The target is an SCP domain-containing protein from Cyanophyceae.

Target sequence: MGLSFGLGACDRITTNPEATAPLLDVGLIETQVHQLTNEQRIAHNLRPLTTDAALATIARTHSRDMADRQFFDHVNPDGKSPSDRGFAQNYPCRKDYPDYYTEGIAENLYMTDRFNSVTTYNDVPAAYDWMHELDLAEATVQGWMNSPGHRANILTGTYDREGIGVVVDEATHKVYVTQNFC

Starting nanobody, numbered sequentially: DVQLVESGGGLVQPGGSLRLSCAASGFTFSSSAMGWFRQAPGKEREFIGAIMAGSGRTYYADSEQGRFTISRDNSKNTLYLQMNSLRPEDTAVYYCAKSLGEGGGVVLKLEYAYWGQGTLVTVSS

Structure prediction before any mutation:
Amino acid sequence: MGLSFGLGACDRITTNPEATAPLLDVGLIETQVHQLTNEQRIAHNLRPLTTDAALATIARTHSRDMADRQFFDHVNPDGKSPSDRGFAQNYPCRKDYPDYYTEGIAENLYMTDRFNSVTTYNDVPAAYDWMHELDLAEATVQGWMNSPGHRANILTGTYDREGIGVVVDEATHKVYVTQNFC
Amino acid sequence: DVQLVESGGGLVQPGGSLRLSCAASGFTFSSSAMGWFRQAPGKEREFIGAIMAGSGRTYYADSEQGRFTISRDNSKNTLYLQMNSLRPEDTAVYYCAKSLGEGGGVVLKLEYAYWGQGTLVTVSS
């Protein structure tokens, strides 16, 4: 059973690996993004971040929301920032210092096609150069490190932990990555 | 380029009120945490408070509790500082600032990277 869009009707099914999206292990992508993030922090003389399951859930929920409601922004269509979403899950990320305190979580976002290129016939996609888990993780962290605001989040010395949530939108072939820090 | 322009400063009598504005451009204002600072003559720049993106939760330095209110209007890309019960020691240049990080992150007084030119507030008889 080859497959394509599950069209089911049009004509003979041909097996073409480049037309069918390979399965992605989103957990592997999350792990690789975490490892690459910590490589950057260690290279800049910072302590590595630990993973935090609650932050990962917050991150994954936002990635799913962006895919489901087709938006790409830190503030969702309901007006909720990363910190608002953290507060809603009883994750205020409060940190106390001698003269002040902070609350809230920081966030990096990445969205990409899960392919490097696509070949079309009569404006119909026929063959993709699919990206795999490590390719996606590398593109994500490289993209963040080449962006001053995202880079600043990764290189903030006062963060101790993170959560990463990856969602694949099968209908659009897009991958959404959310990284939340505390 | 990030640009922040403060306005609304001036001379005001003790006990008076003043509202400062900060017009922002060159970035996604609604997704950024913002802060207010001031610098009195001969002193280091002092944190007043900050406001998160999204719902606009606010945070204030202990010394400013109760007299100052930070707000934002995302539709106008504008940050506000309402100052009440002004005292002569509030005389300073007031600055707005944008956080360095993305996504409304942790509000720390040392993580602001972009600053306006300042607006002078003088509290005197």
């Amino acid at each position: 059973m080859g497959l394509s869009f599950g069209l089911g009707a049009c004509d003979r099914i041909t097996t073409n690996p480049e037309a069918t999206a390979p399965l992605l292990d989103v957990g592997l992508i999350e792990t690789q993004v975490h490892q690459l993030t910590n490589e950057q922090r260690i290279a800049h003389n910072l302590r590595p971040l630990t993973t935090d399951a609650a932050l990962a859930t917050i991150a994954r929920t936002h990635s799913r929301d962006m895919a489901d409601r087709q938006f790409f922004d830190h503030v969702n269509p309901d007006g909720k920032s990363p910190s608002d979403r953290g507060f809603a899950q009883n994750y205020p990320c409060r940190k106390d210092y001698p003269d002040y305190y902070t609350e809230g979580i920081a966030e990096n976002l990445y969205m990409t096609d899960r392919f490097n290129s696509v070949t079309t016939y009569n404006d119909v996609p026929a063959a993709y150069d699919w990206m795999h888990e490590l390719d996606l993780a590398e593109a994500t962290v490289q993209g963040w490190m080449n962006s001053p605001g995202h880079r600043a989040n990764i290189l903030t010395g006062t963060y101790d932990r993170e959560g990463i949530g990856v969602v694949v939108d099968e209908a659009t072939h897009k991958v959404y990555v959310t990284q939340n820090f505390c | 380029d990030v640009q922040l322009v403060e306005s609304g400063g001036g001379l005001v009598q003790p006990g008076g009120s003043l509202r400062l504005s900060c017009a922002a451009s060159g970035f996604t204002f609604s997704s950024s945490a913002m802060g207010w600072f001031r610098q009195a003559p001969g002193k280091e720049r002092e944190f007043i408070g900050a406001i998160m993106a999204g719902s606009g939760r606010t945070y204030y330095a202990d010394s400013e509790q109760g007299r100052f209110t930070i707000s934002r209007d995302n539709s106008k890309n504008t940050l506000y500082l309402q100052m009440n019960s002004l005292r002569p020691e509030d005389t300073a240049v007031y600055y707005c600032a944008k956080s360095l990080g993305e996504g409304g992150g942790v509000v720390l007084k040392l993580e602001y990277a972009y600053w306006g030119q300042g607006t002078l507030v003088t509290v005197s008889s």

No experiment stands behind these structures or binding outcomes; all are predictions.

Problem 1. The first trial combines G54→L in CDR2 with L108→V in CDR3. G54 grazes target V75, G79, S81 and D84, while L108 rests against target Y97, Y100 and T102. What is the expected affinity change?

Solution. A large decrease, so the starting design remains the incumbent. No reliable bound structure emerges. Leucine may not fit where glycine sits, but either substitution could be responsible.

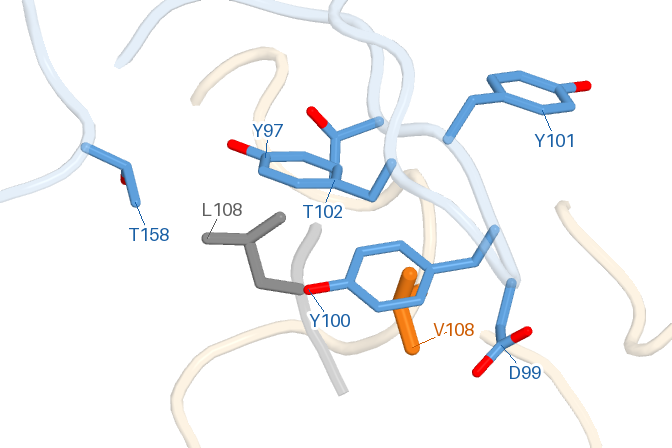
L108→V, overlaid on the earlier pose near target Y97, Y100 and T102, with the old side chain gray, the new orange and target residues blue. These views use one predicted model apiece and draw its polar contacts as dashes; a bond that most other predictions lack is treated as absent in the text.

Problem 2. In CDR2, A53 makes a backbone hydrogen bond to target S81. Which way does predicted affinity move with A53→G?

Solution. Sharply downward, and the incumbent stays. The variant cannot be placed on the target with confidence. Glycine might loosen the loop in this design, though no contacts are available to show it.

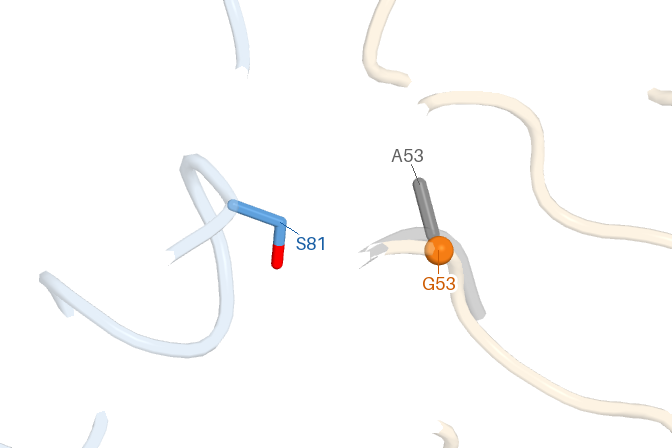
A53→G beside target S81.

Problem 3. In CDR3, G105 brushes target I105, and L108 lies against target Y97, Y100 and T102. Does G105→P with L108→V reduce predicted binding?

Solution. No, it increases it, and this variant becomes the incumbent. P105 contacts target G104 and A106, V108 packs against target Y101 with a backbone-to-backbone hydrogen bond, and binder V107 now meets target T102. The pair may settle the loop along the target's strand, although neither substitution can be credited alone.

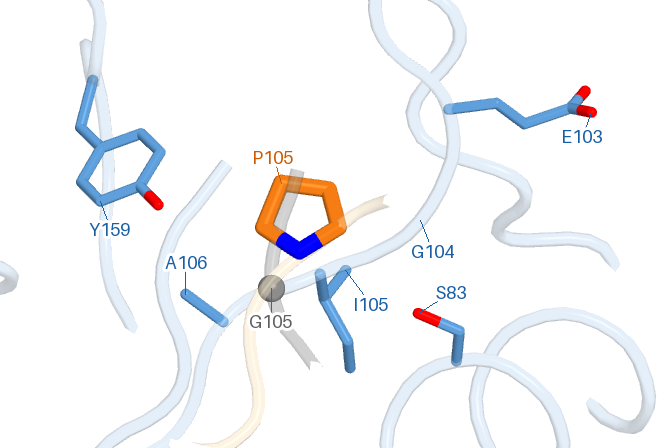
G105→P near target G104, I105 and A106.

Problem 4. A variant carries S55→R in CDR2, plus E102→N and L110→F in CDR3. S55 hydrogen-bonds to target D84, E102 engages target H74, G149, H150 and N153, and L110 touches target Y100. Should someone ordering it expect better or worse binding than the incumbent's?

Solution. Far worse, and nothing is kept. Without a dependable pose, the cause is uncertain, but disturbing hydrogen bonds in two loops at once is a plausible one.

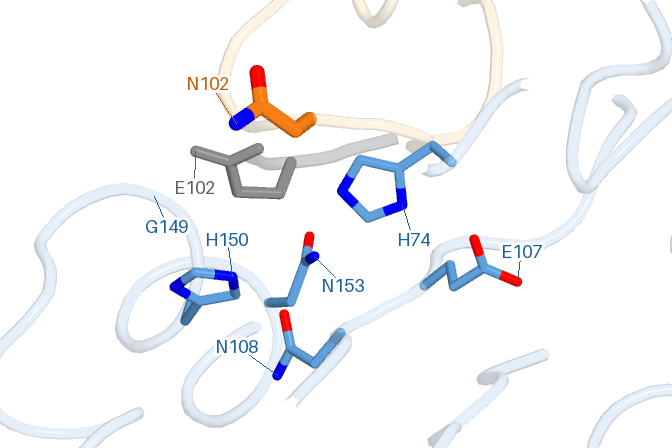
E102→N among target H74, G149, H150 and N153.

Problem 5. S30 in CDR1 only skims target V75. What is the predicted binding consequence of S30→R?

Solution. Essentially unaltered binding, so S30 stays. The arginine forms a salt bridge with target D73, but the cost of desolvating and ordering a long side chain may cancel the benefit.

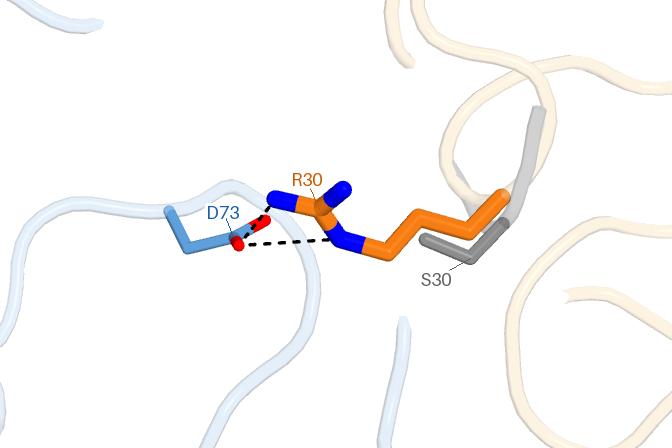
S30→R beside target D73.

Problem 6. S31 in CDR1 hydrogen-bonds to target D73 and touches target H74. S55 in CDR2 bonds to target D84, and P105 in CDR3 sits on target G104 and A106. What affinity change is expected from S31→R, S55→N and P105→N together?

Solution. A large decrease, leaving the incumbent in place. No convincing complex is found. Larger side chains may disrupt the serines' bonds, and losing proline may relax CDR3, but these effects cannot be separated.

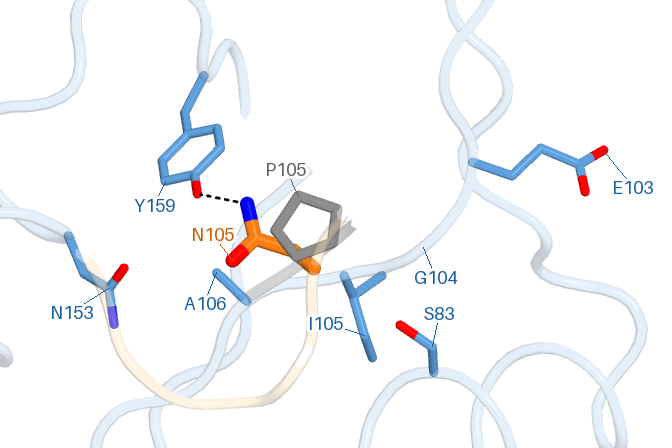
P105→N near target G104, I105 and A106.

Problem 7. G101 in CDR3 lies just within reach of target G149, A152 and N153. In which direction does computed affinity move with G101→Y?

Solution. Downward, so glycine is retained. The tyrosine packs against A152 in a target helix, a gain that does not explain the decline. Perhaps the loop needs glycine's small size or backbone freedom.

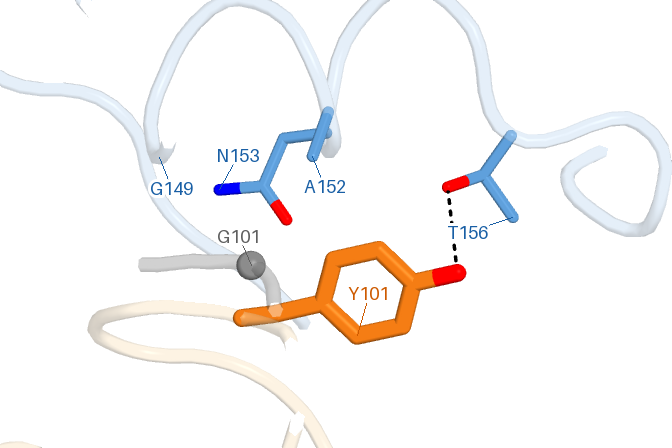
G101→Y beside target G149, A152 and N153.

Problem 8. In CDR2, M52 contacts target S83 and F87, and S55 hydrogen-bonds to target D84. In CDR3, L110 meets target Y100. Do M52→L, S55→E and L110→I together reduce modelled binding?

Solution. No, they increase it, and all three join the incumbent. L52 and I110 still touch target F87 and Y100, respectively. E55 keeps the backbone bond to target D84 and adds a salt bridge with target K80. That bridge may help offset the nearby like charge of D84 and the loss of binder S31's bond to target D73, though no substitution is tested alone.

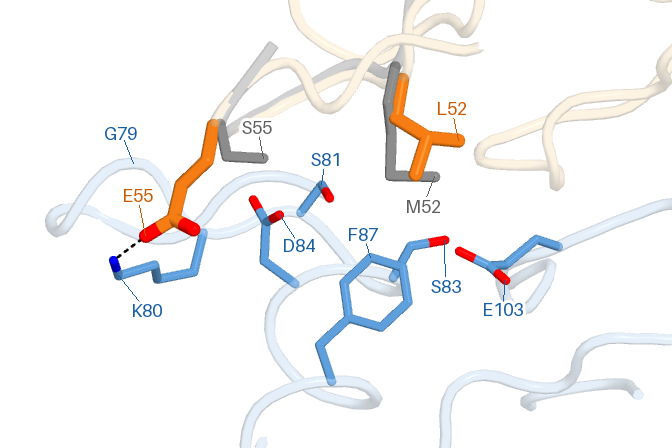
S55→E and M52→L near target K80, S83, D84 and F87.

Problem 9. K109 in CDR3 leans on target Y100. Is the K109→G variant predicted to bind better or worse than the incumbent?

Solution. Better, and it takes over. G109 hardly reaches Y100, but binder G103 gains a backbone-to-backbone bond with target E107, V106 packs against target E103, and L52 meets target S83. Binder E102 loses a backbone bond to target G149. Glycine probably lets CDR3 settle into a better overall fit.

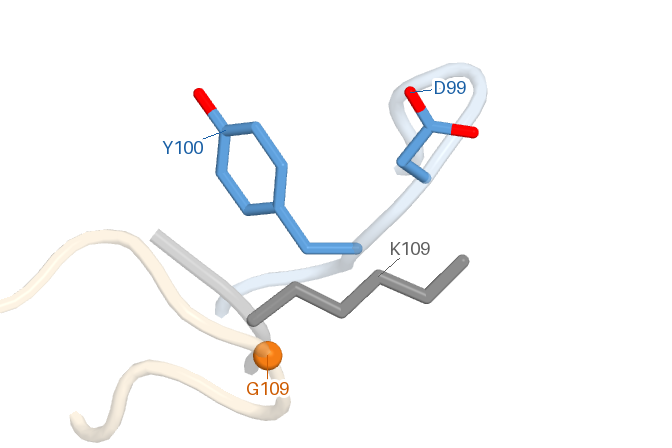
K109→G beside target D99 and Y100.

Problem 10. A53 in CDR2 still makes its backbone bond to target S81. How would you summarise the predicted effect of A53→G on this incumbent?

Solution. Binding is about unchanged, and alanine stays. Glycine preserves the bond, which needs no side chain. The contrast with trial 2 suggests that the substitutions adopted since then make the interface more tolerant.

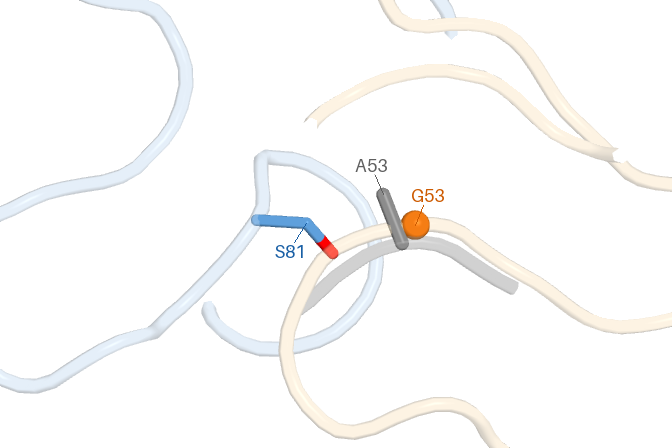
A53→G next to target S81.

Problem 11. S31 in CDR1 touches target H74. In CDR3, G101 grazes target G149, A152 and N153, while E102 contacts target H74 and G149 and hydrogen-bonds to target H150 and N153. What is the expected affinity change with S31→V, G101→T and E102→K?

Solution. A large decrease, and none is adopted. V31 keeps the H74 contact and T101 reaches target T156, but K102 loses both histidines. Binder L100 also leaves target A152, and G103 loses its bond to target E107. Charge reversal is a likely contributor, though it is not isolated.

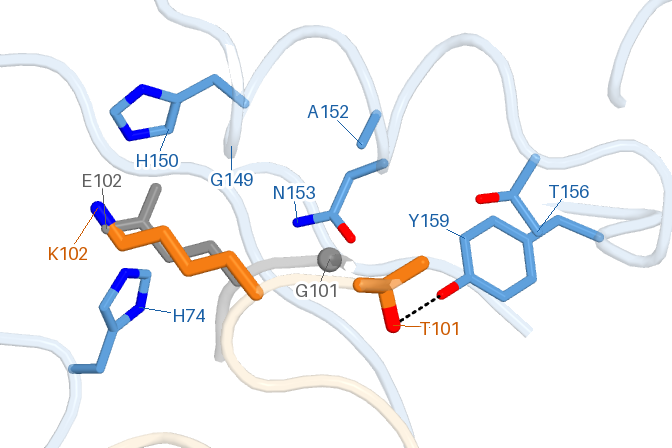
E102→K and G101→T near target H74, H150, A152 and T156.

Problem 12. In CDR3, binder G104 lightly contacts target S83, I105 and A106, and V107 rests on target T102. Which way does predicted affinity go with G104→L and V107→Q?

Solution. Downward, and the incumbent stands. Q107 keeps the T102 contact and L104 makes only glancing ones, while binder E102 stops packing against target G149 and H150. Added bulk may shift that part of the loop.

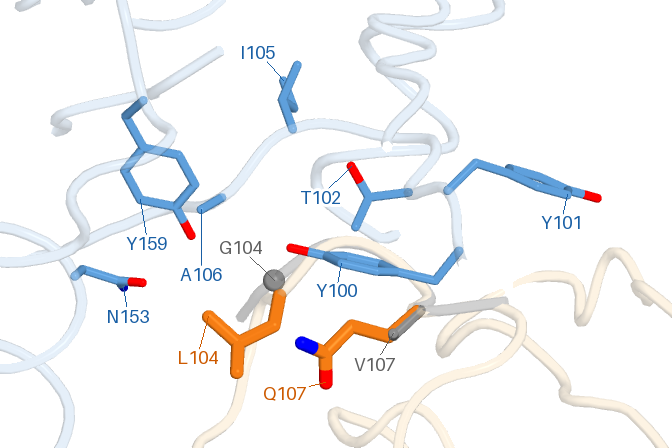
G104→L and V107→Q near target T102, I105 and A106.

Problem 13. S31 in CDR1 meets target H74, G54 in CDR2 skims target V75, G79, S81 and D84, and V108 in CDR3 pairs with target Y101. Do S31→G, G54→A and V108→L reduce predicted binding?

Solution. Yes, greatly, so all are discarded. G31 scarcely reaches H74, A54 presses on target V75 and S81, and L108 retains the Y101 bond and packing. Lost contact at 31 or crowding at 54 could contribute, the latter consistent with trial 1, but the contacts do not clearly explain so large a drop.

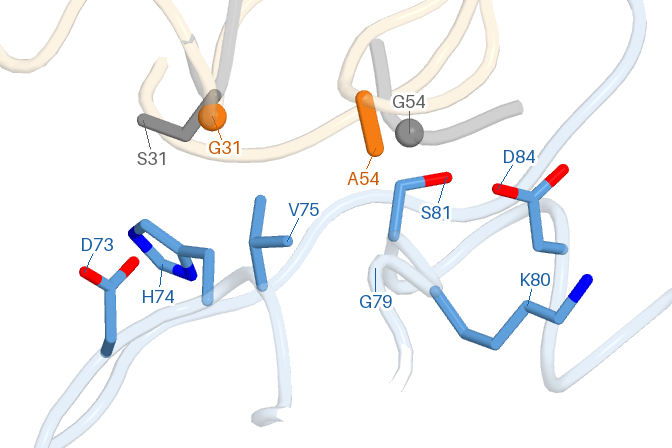
G54→A and S31→G near target H74, V75 and S81.

Problem 14. In CDR3, E102 engages target H74, G149, H150 and N153, while P105 lies on target G104 and A106. Would you expect a variant with E102→Y and P105→R to bind better or worse?

Solution. Far worse in the prediction, so the incumbent remains. Y102 keeps the packing and gains a backbone bond with target E107, but lacks the hydrogen bond to H150. R105 contacts target T102, G104 and Y159. Binder G103 loses its E107 bond, while target E103 loses a bond from Y59 and packing from V106. Together the substitutions may unseat CDR3 from the strand.

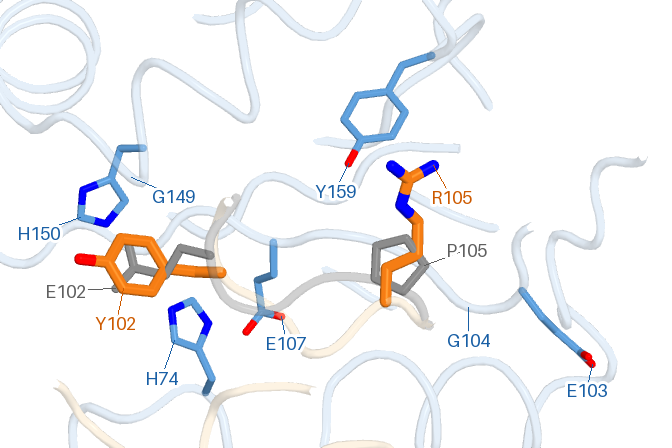
P105→R and E102→Y among target H74, G104, E107, H150 and Y159.

Problem 15. In CDR2, A53 bonds to target S81 and E55 to target K80 and D84. In CDR3, E102 sits against target H74, G149 and H150. What is the computed binding consequence of A53→H, E55→Y and E102→L?

Solution. Greatly reduced binding, and the incumbent is kept. No trustworthy pose is obtained. Removing both carboxylates presumably sacrifices the K80 salt bridge and H150 hydrogen bond, and histidine may crowd position 53.

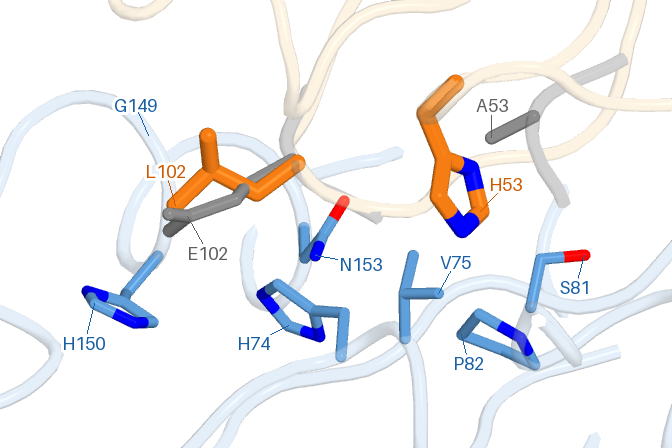
E102→L and A53→H near target H74, S81 and H150.

The best design comes from trial 9 and is predicted to bind far better than the start, with a confidently modelled interface. It carries M52→L, S55→E, G105→P, L108→V, K109→G and L110→I.

Final sequence: DVQLVESGGGLVQPGGSLRLSCAASGFTFSSSAMGWFRQAPGKEREFIGAILAGEGRTYYADSEQGRFTISRDNSKNTLYLQMNSLRPEDTAVYYCAKSLGEGGPVVVGIEYAYWGQGTLVTVSS

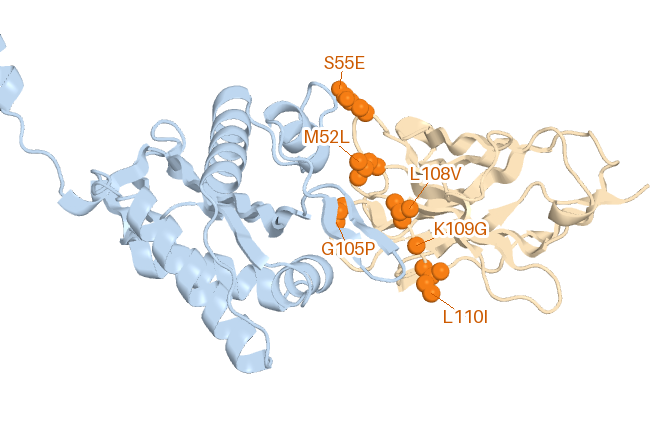
The final complex, with the target pale blue, the binder pale orange and side chains that differ from the start as orange spheres.

The predictions favor a CDR3 that pairs with the target's strands, backbone to backbone: binder G103 with target E107, V106 with target E103, and V108 with target Y101. Proline at 105 and valine at 108 are favored as a pair, and glycine at 109 helps on its own. Glutamate at binder 102 appears to suit target H74 and H150, since every replacement fares far worse, though always alongside other substitutions.

In CDR2, they favor hydrophobic packing from L52 onto target F87, an acidic side chain at 55 facing target K80, and backbone bonds to target S81 and D84. Binder R57 and Y59, never varied, supply a salt bridge and a hydrogen bond to target E103.

They disfavor bulk at binder G101, and probably at G54 and G104, where the evidence comes from combined substitutions. An extra contact, such as R30's salt bridge, does not by itself ensure higher predicted affinity.